User: A tryptophan on a helix lies at the heart of this site. The target is a heavy-metal-associated domain-containing protein from Halarchaeum, possibly just one domain of it.

Target: MSYTSSRDDAAYERFELSVAGLEAAEESRVAQRVERAPGVREVRPDAAAGVVTLVAEGEVAVGDAEWILETAGYPVE

Starting nanobody: QVQLQESGGGLVQAGGSLRLSCAASGRTSNIKRMGWFRQAPGKEREFVAAIIINSGYTNYADSVKGRFTISRDNAKNTVYLQMNSLKPEDTAVYYCAARVKDPNGRRSNYWGQGTQVTVSS

Modelled complex:
């Protein structure tokens, strides 16, 4: 195994964030901003459900994603 | 209450360096993260860098990784952003931010007033 992407993938976990005030028209913009958080691989906003799902390296990366959401006007519950 | 005061902004040529400082005062014991966001004209405020106060762990936006370094002086409740290899695209107002978590788990964010960084080509 000359590359270790499978081990890096095993370090990633799925997190669901309850997010107030997310509207469907804003989903793409929100995803683009949160994807720039370090350690965040995937972002799937779902305004109808009031959640943002992340694939991230762990609680530190999730904390930065939460901070980005809050500063964009989307409180995380 | 937490008050944040930025300093160190200015005009610099592309390729140059600047160091921003952010001094925190007030009830600083509950600060869990400090960091920097920036806002260019006509754009939304974006994450730049963060430091976790207890662990010292740092994170950076991809656009600044390798060029910017966040650091902290624990004795002074001050964080710094060393910005090297500056590009015109780094032009923005830079805001210091602190994330506070109270004993009940409620999260609050505090902001400085911002310091202008202008990078000329």
């Amino acid at each position: 195994m000359s590359y270790t992407s499978s081990r890096d993938d095993a370090a990633y976990e799925r997190f669901e964030l309850s997010v107030a005030g997310l509207e469907a028209a804003e989903e793409s913009r929100v995803a683009q901003r949160v994807e720039r958080a370090p350690g965040v691989r995937e972002v799937r906003p779902d305004a109808a459900a009031g959640v943002v799902t992340l694939v991230a390296e762990g609680e530190v990366a999730v904390g930065d994603a939460e901070w980005i959401l809050e500063t964009a006007g989307y409180p995380v519950e | 209450q937490v008050q944040l005061q930025e300093s160190g902004g200015g005009l610099v040529q592309a390729g140059g360096s600047l160091r921003l400082s952010c001094a925190a005062s007030g009830r600083t014991s509950n600060i869990k993260r400090m960091g920097w966001f920036r806002q260019a004209p006509g754009k939304e405020r974006e994450f730049v860098a963060a430091i976790i106060i207890n662990s010292g762990y740092t994170n950076y936006a991809d656009s600044v990784k390798g060029r910017f370094t966040i650091s902290r002086d624990n004795a002074k409740n001050t964080v710094y952003l060393q910005m090297n290899s500056l590009k015109p695209e780094d032009t923005a107002v830079y805001y210091c931010a602190a994330r506070v978590k109270d004993p009940n788990g409620r999260r609050s964010n505090y902001w400085g007033q911002g310091t202008q960084v202008t990078v000329s080509s």

How do they meet?

Reply: The target's Trp67 is surrounded by the nanobody's Arg33, Phe37, Ala50, Ala97, Arg99 and Asn109. Nearby, the target offers acidic Asp64, Glu66 and Glu70, and hydrophobic Val60. Numbering runs sequentially along each chain, without an antibody scheme.

All structures, and all gains or losses in binding, are computed, not measured. Each trial makes swaps in the nanobody and is compared with the reference, the best design so far.

User: What happens with Gly35→Thr and Tyr57→Ile?

Reply: The pair scores below the reference. In CDR1, Gly35 grazes the target's Trp67, while CDR2's Tyr57 rests on its Val60. Threonine may crowd the tryptophan, but the variant has no reliable pose to show this.

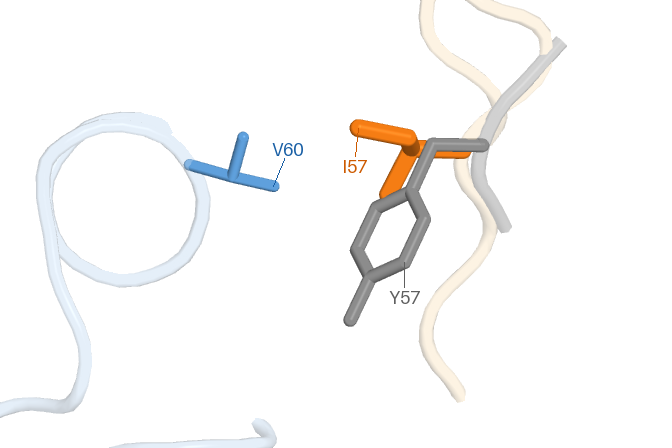
Tyr57→Ile, overlaid on the earlier pose near Val60, with the old side chain gray, the new orange and target residues blue. Dashes in these pictures mark polar contacts in a single prediction; the text counts only contacts that most of the models share.

User: And Ala50→Lys with Ala97→Gly?

Reply: This also scores below. Both alanines, in CDR2 and CDR3, touch the target's Trp67. Lysine adds bulk and charge and glycine removes a methyl, so either could spoil the fit; the pose is uncertain.

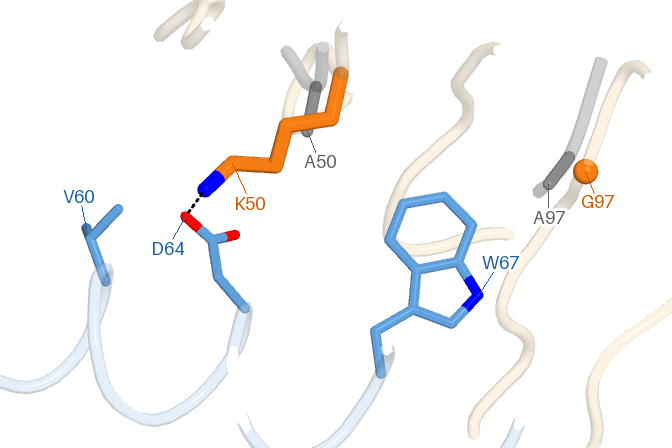
Ala50→Lys and Ala97→Gly beside target Val60, Asp64 and Trp67.

User: Arg33→Glu and Arg99→Ile?

Reply: They fall below the reference. The nanobody's Arg33 forms a salt bridge with the target's Asp64, and Arg99 with Glu66 and Glu70. No dependable pose emerges, but trading two positive charges for a negative one probably suits this acidic helix poorly.

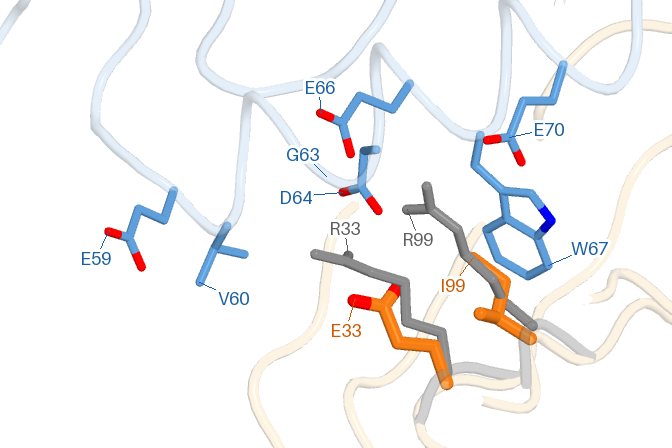
Arg33→Glu and Arg99→Ile, overlaid on the earlier pose near target Asp64, Glu66, Trp67 and Glu70.

User: What about Ile52→Val with Arg107→Phe?

Reply: The result is about level with the reference. CDR2's Ile52 leans on the target's Val60, and CDR3's Arg107 pairs with Glu66 and Glu70. Phenylalanine cannot form those bridges, so they may be dispensable, though the new pose is unresolved.

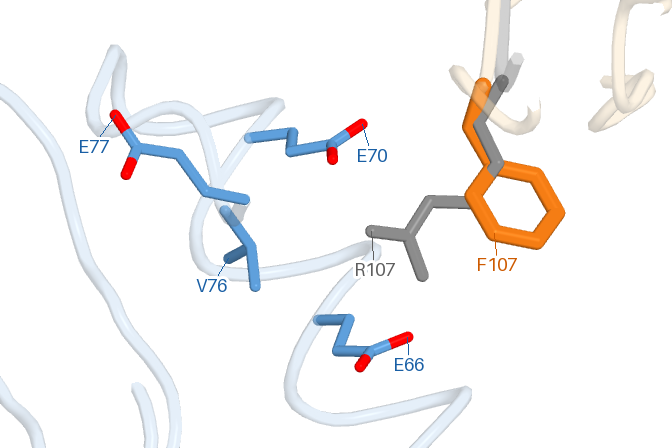
Arg107→Phe beside target Glu66, Glu70 and Val76.

User: Asn59→Pro and Asn109→Asp?

Reply: That variant scores below. CDR2's Asn59 hydrogen-bonds to the target's Asp64, and CDR3's Asn109 to Trp67 and Glu70. Proline cannot donate a hydrogen bond, and aspartate may repel Glu70, but the modelled placement is too doubtful to confirm either.

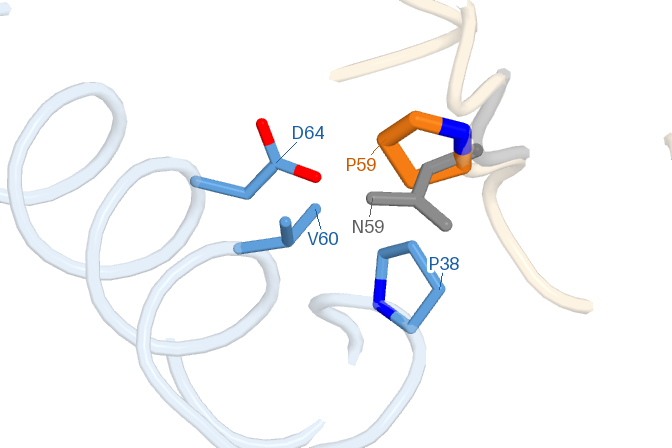
Asn59→Pro, overlaid on the earlier pose near target Pro38 and Asp64.

User: Ala97→Val with Asn109→Met?

Reply: Below the reference, with no trustworthy pose. Valine may be too wide where Ala97 meets the target's Trp67, and methionine gives up the hydrogen-bonding amide of Asn109.

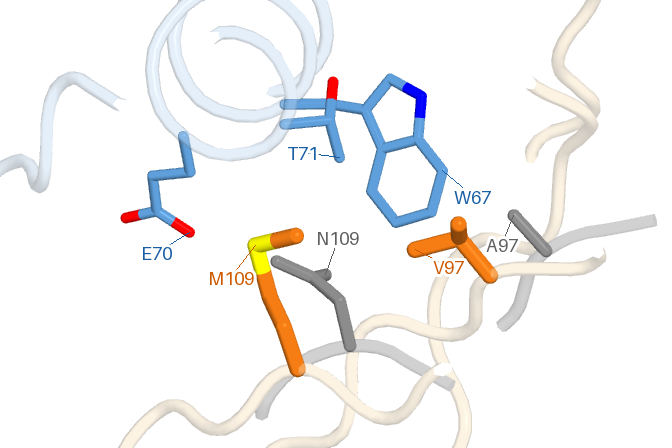
Ala97→Val and Asn109→Met beside target Trp67, Glu70 and Thr71.

User: How do Arg33→Trp and Tyr57→His fare?

Reply: They score below. Tryptophan cannot keep the salt bridge to the target's Asp64, and histidine offers Val60 a more polar partner. Either could matter, since the new contacts are unknown.

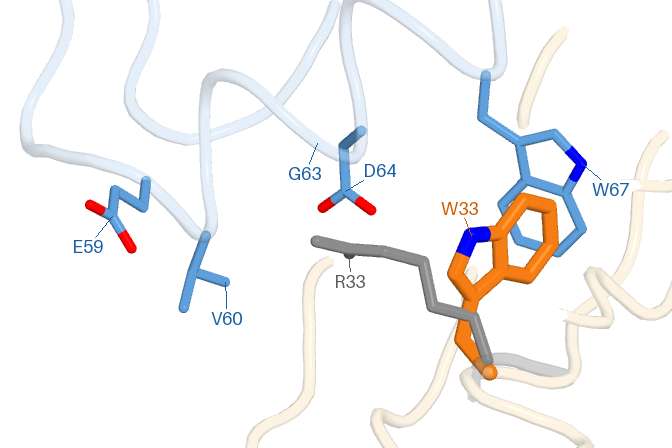
Arg33→Trp, overlaid on the earlier pose near target Gly63, Asp64 and Trp67.

User: Met34→Leu and Ala50→Trp?

Reply: The reference stays above this pair. CDR1's Met34 only brushes the target's Trp67, whereas Ala50 sits against it. A large ring there might leave too little room, although no firm pose tests that.

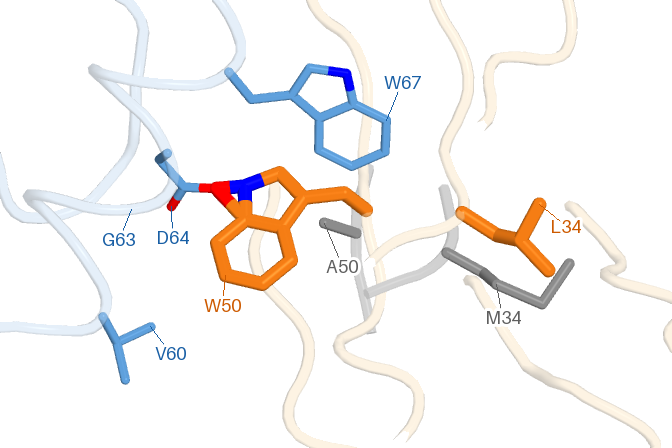
Met34→Leu and Ala50→Trp beside target Asp64 and Trp67.

User: Met34→Asp with Asn59→Phe?

Reply: It lands below and cannot be placed with confidence. Position 34 usually faces a nanobody's core, where a charge is costly, and phenylalanine cannot replace Asn59's hydrogen bond to the target's Asp64.

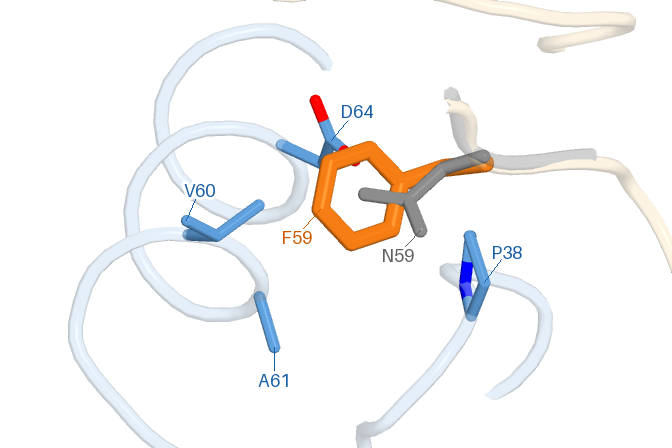
Asn59→Phe, overlaid on the earlier pose near target Pro38 and Asp64.

User: Lys32→Asp with Arg107→Phe?

Reply: This scores far above and becomes the reference. Position 32, in CDR1, has no steady target contact before or after. Phe107 loses the bridges to the target's Glu66 and Glu70 and a hydrogen bond to the Val76 backbone, and just grazes Glu70. Framework packing on the target's Arg29 and Asp64 also slips.

The contacts don't explain the gain. Phe107 with Val52 was level, which hints at a role for Asp32, but neither swap appears alone.

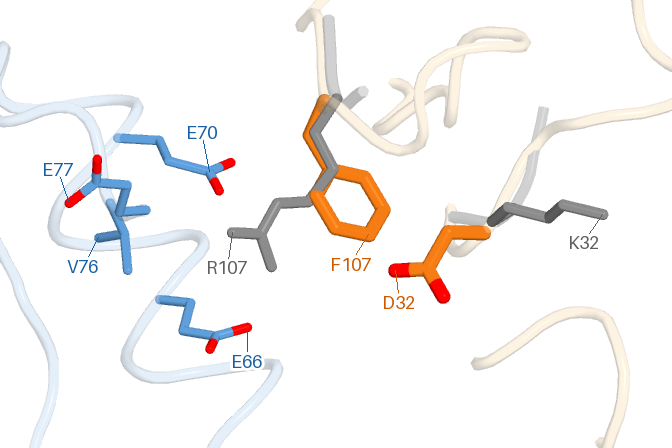
Lys32→Asp and Arg107→Phe, with target Glu66, Glu70 and Val76.

User: Thr58→Gln and Asn59→Lys?

Reply: They score far below the new reference. CDR2's Thr58 has no steady target contact, while Asn59 touches the target's Pro38 and bonds to Asp64. Lysine could in principle pair with Asp64, yet no convincing pose appears; it may be too long.

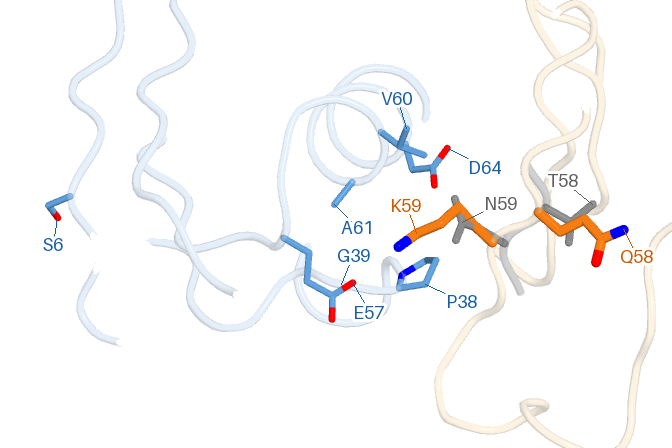
Thr58→Gln and Asn59→Lys near target Pro38 and Asp64.

User: Ile52→Val with Asn109→Thr?

Reply: The pair scores above the reference and replaces it. Val52 now hardly reaches the target's Val60. Thr109 drops the hydrogen bond to Glu70, keeps the one to Trp67 and adds packing against Trp67 and Thr71. The nanobody's Arg33 also gains a hydrogen bond to the Val60 backbone. Threonine's hydroxyl and methyl plausibly suit this partly polar spot, though the credit cannot be divided.

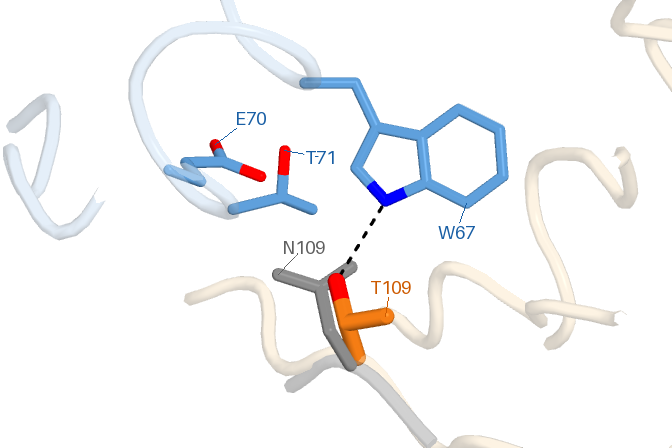
Asn109→Thr beside target Trp67, Glu70 and Thr71.

User: Met34→Leu with Tyr57→Ile?

Reply: Above the reference, so both carry forward. Leu34 still skims the target's Trp67 and Ile57 still rests on Val60, so the contacts reveal no clear cause. Each swap earlier belonged to a losing pair, suggesting that its partner or the background mattered.

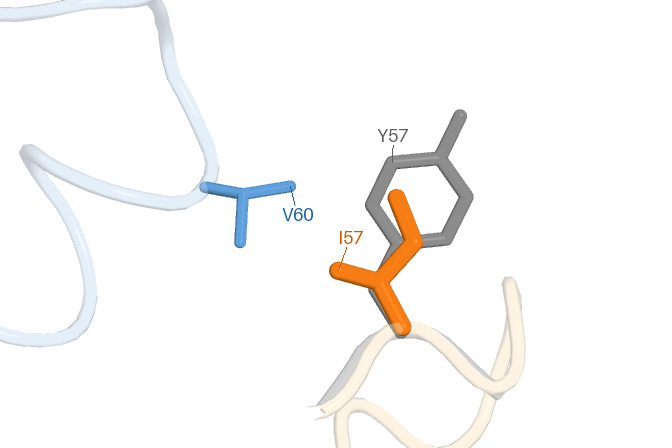
Tyr57→Ile beside target Val60.

User: Ile57→Val and Pro103→Ser?

Reply: These score about even with the reference, which stays. Valine keeps the contact with the target's Val60, so a smaller branched side chain seems sufficient. CDR3's position 103 makes no steady target contact either way.

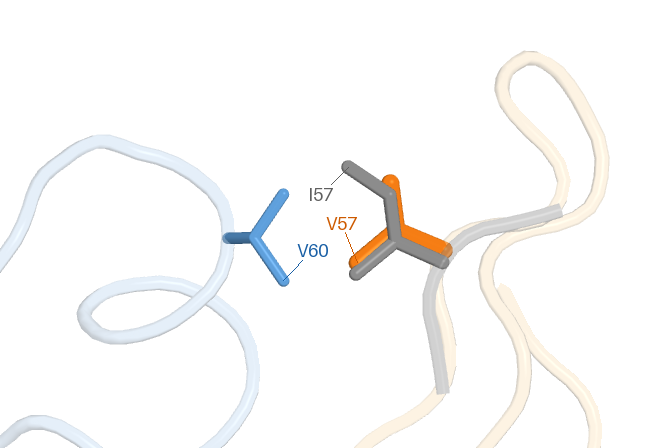
Ile57→Val beside target Val60.

User: Val52→Asn with Arg99→Lys?

Reply: The variant drops far below. Asn52 loses the faint touch on the target's Val60. Lys99 keeps Trp67 and the Glu66 bridge but loses Glu70, and Thr109 comes off the target's Thr71. Arginine's broad tip may span both glutamates better than lysine's single amine, though Asn52 could share the blame.

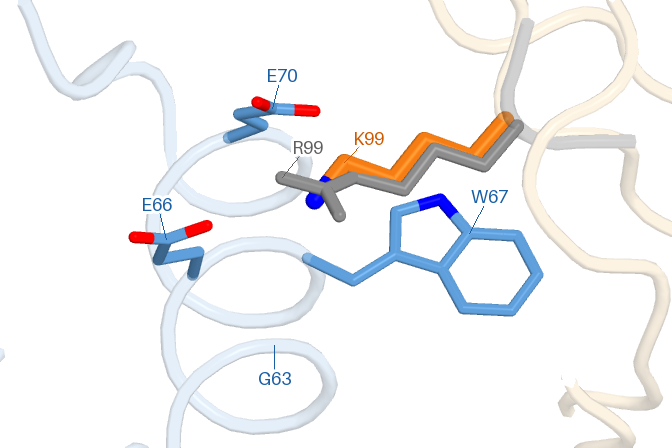
Arg99→Lys beside target Glu66, Trp67 and Glu70.

User: Ala50→Thr and Phe107→Trp?

Reply: They score roughly level, and the reference is unchanged. Thr50 stays against the target's Trp67 and adds packing and a hydrogen bond with Asp64, while Trp107 lies more fully on Glu70. Extra contacts need not improve predicted binding.

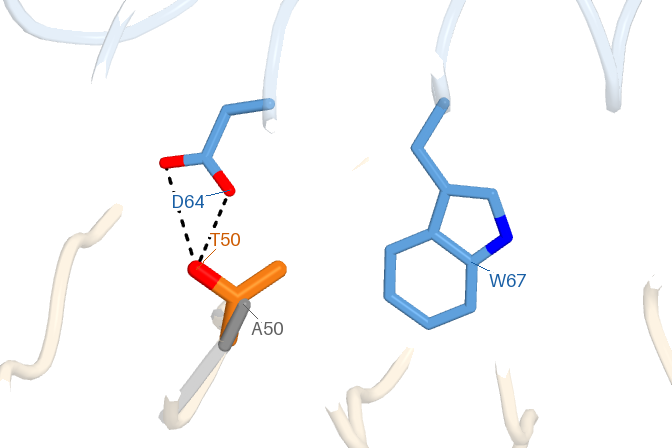
Ala50→Thr beside target Asp64 and Trp67.

User: Ala98→Val with Arg99→Ser?

Reply: This scores below. CDR3's position 98 only grazes the target's Trp67, before and after. Ser99 still touches that ring but loses both salt bridges. Phe107 gains contact with the target's Glu66 and Thr109 bonds to Glu70, apparently without making up the loss.

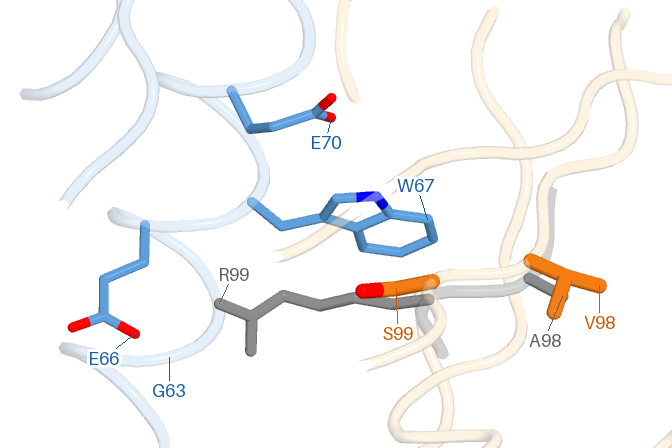
Ala98→Val and Arg99→Ser beside target Glu66, Trp67 and Glu70.

User: Arg33→Trp and Leu34→Tyr?

Reply: Far below the reference, and without a credible pose. The nanobody's Arg33 bridges to the target's Asp64, bonds to the Val60 backbone and lies on Gly63 and Trp67. Tryptophan is unlikely to do all that, and tyrosine, replacing a leucine that skims Trp67, may crowd the nanobody's core.

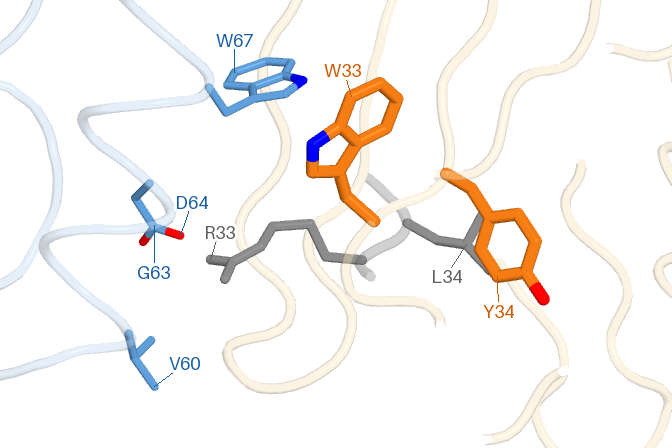
Arg33→Trp and Leu34→Tyr near target Val60, Gly63, Asp64 and Trp67.

User: Ile57→Thr with Arg99→Val?

Reply: The pair scores below. Thr57 scarcely meets the target's Val60, and Val99 keeps Trp67 but forfeits both salt bridges. New contacts from the nanobody's Arg106 to the target's Pro75, and from Phe107 to Glu66 and Trp67, evidently fall short.

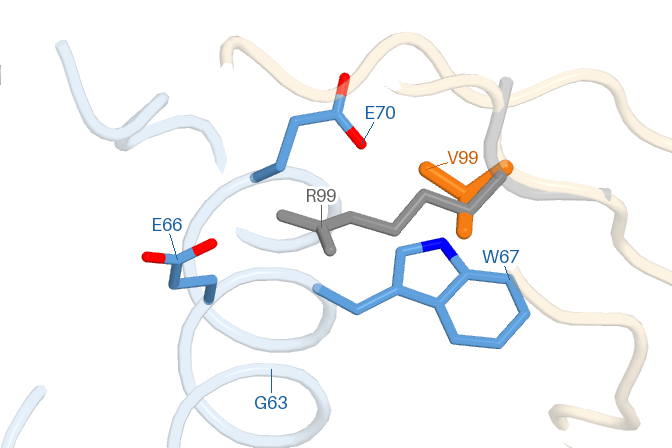
Arg99→Val beside target Glu66, Trp67 and Glu70.

User: Which design is best overall?

Reply: The one carrying Lys32→Asp, Met34→Leu, Ile52→Val, Tyr57→Ile, Arg107→Phe and Asn109→Thr. It scores far above the start, with a confidently predicted interface.

Final nanobody: QVQLQESGGGLVQAGGSLRLSCAASGRTSNIDRLGWFRQAPGKEREFVAAIVINSGITNYADSVKGRFTISRDNAKNTVYLQMNSLKPEDTAVYYCAARVKDPNGRFSTYWGQGTQVTVSS

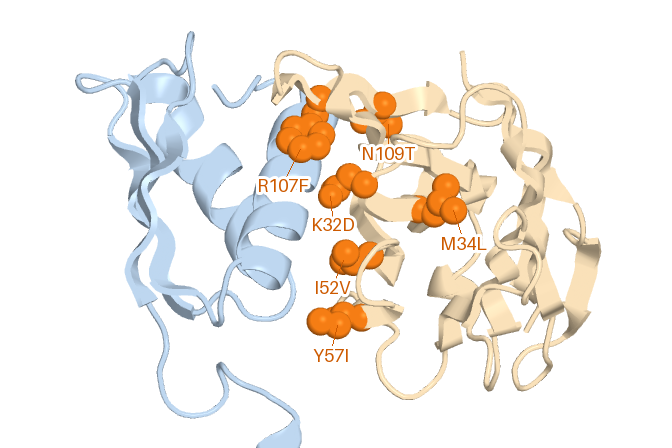
The final complex, with the target pale blue, the nanobody pale orange and changed side chains as orange spheres.

User: What does this target want from a binder?

Reply: The predictions favor a close fit around the target's Trp67 and Thr71, using small residues at nanobody positions 50 and 97, threonine at 109, and the framework's Phe37 and Trp111. For the acidic helix, they favor Arg33 and Asn59 facing Asp64, and Arg99 spanning Glu66 and Glu70. Isoleucine or valine at 57 suits the target's Val60. The framework's Phe47 covers target Pro38 and Ile68, and its Glu44 pairs with target Arg29 and Arg33, though neither position is varied.

Asp32 with Phe107 is favored for reasons the contacts leave open, so not every salt bridge needs keeping. Since swaps come in pairs, the cautions are inferences: avoid replacing the nanobody's Arg33, Asn59 or Arg99, adding bulk at 50, or putting a charge or large ring at 34.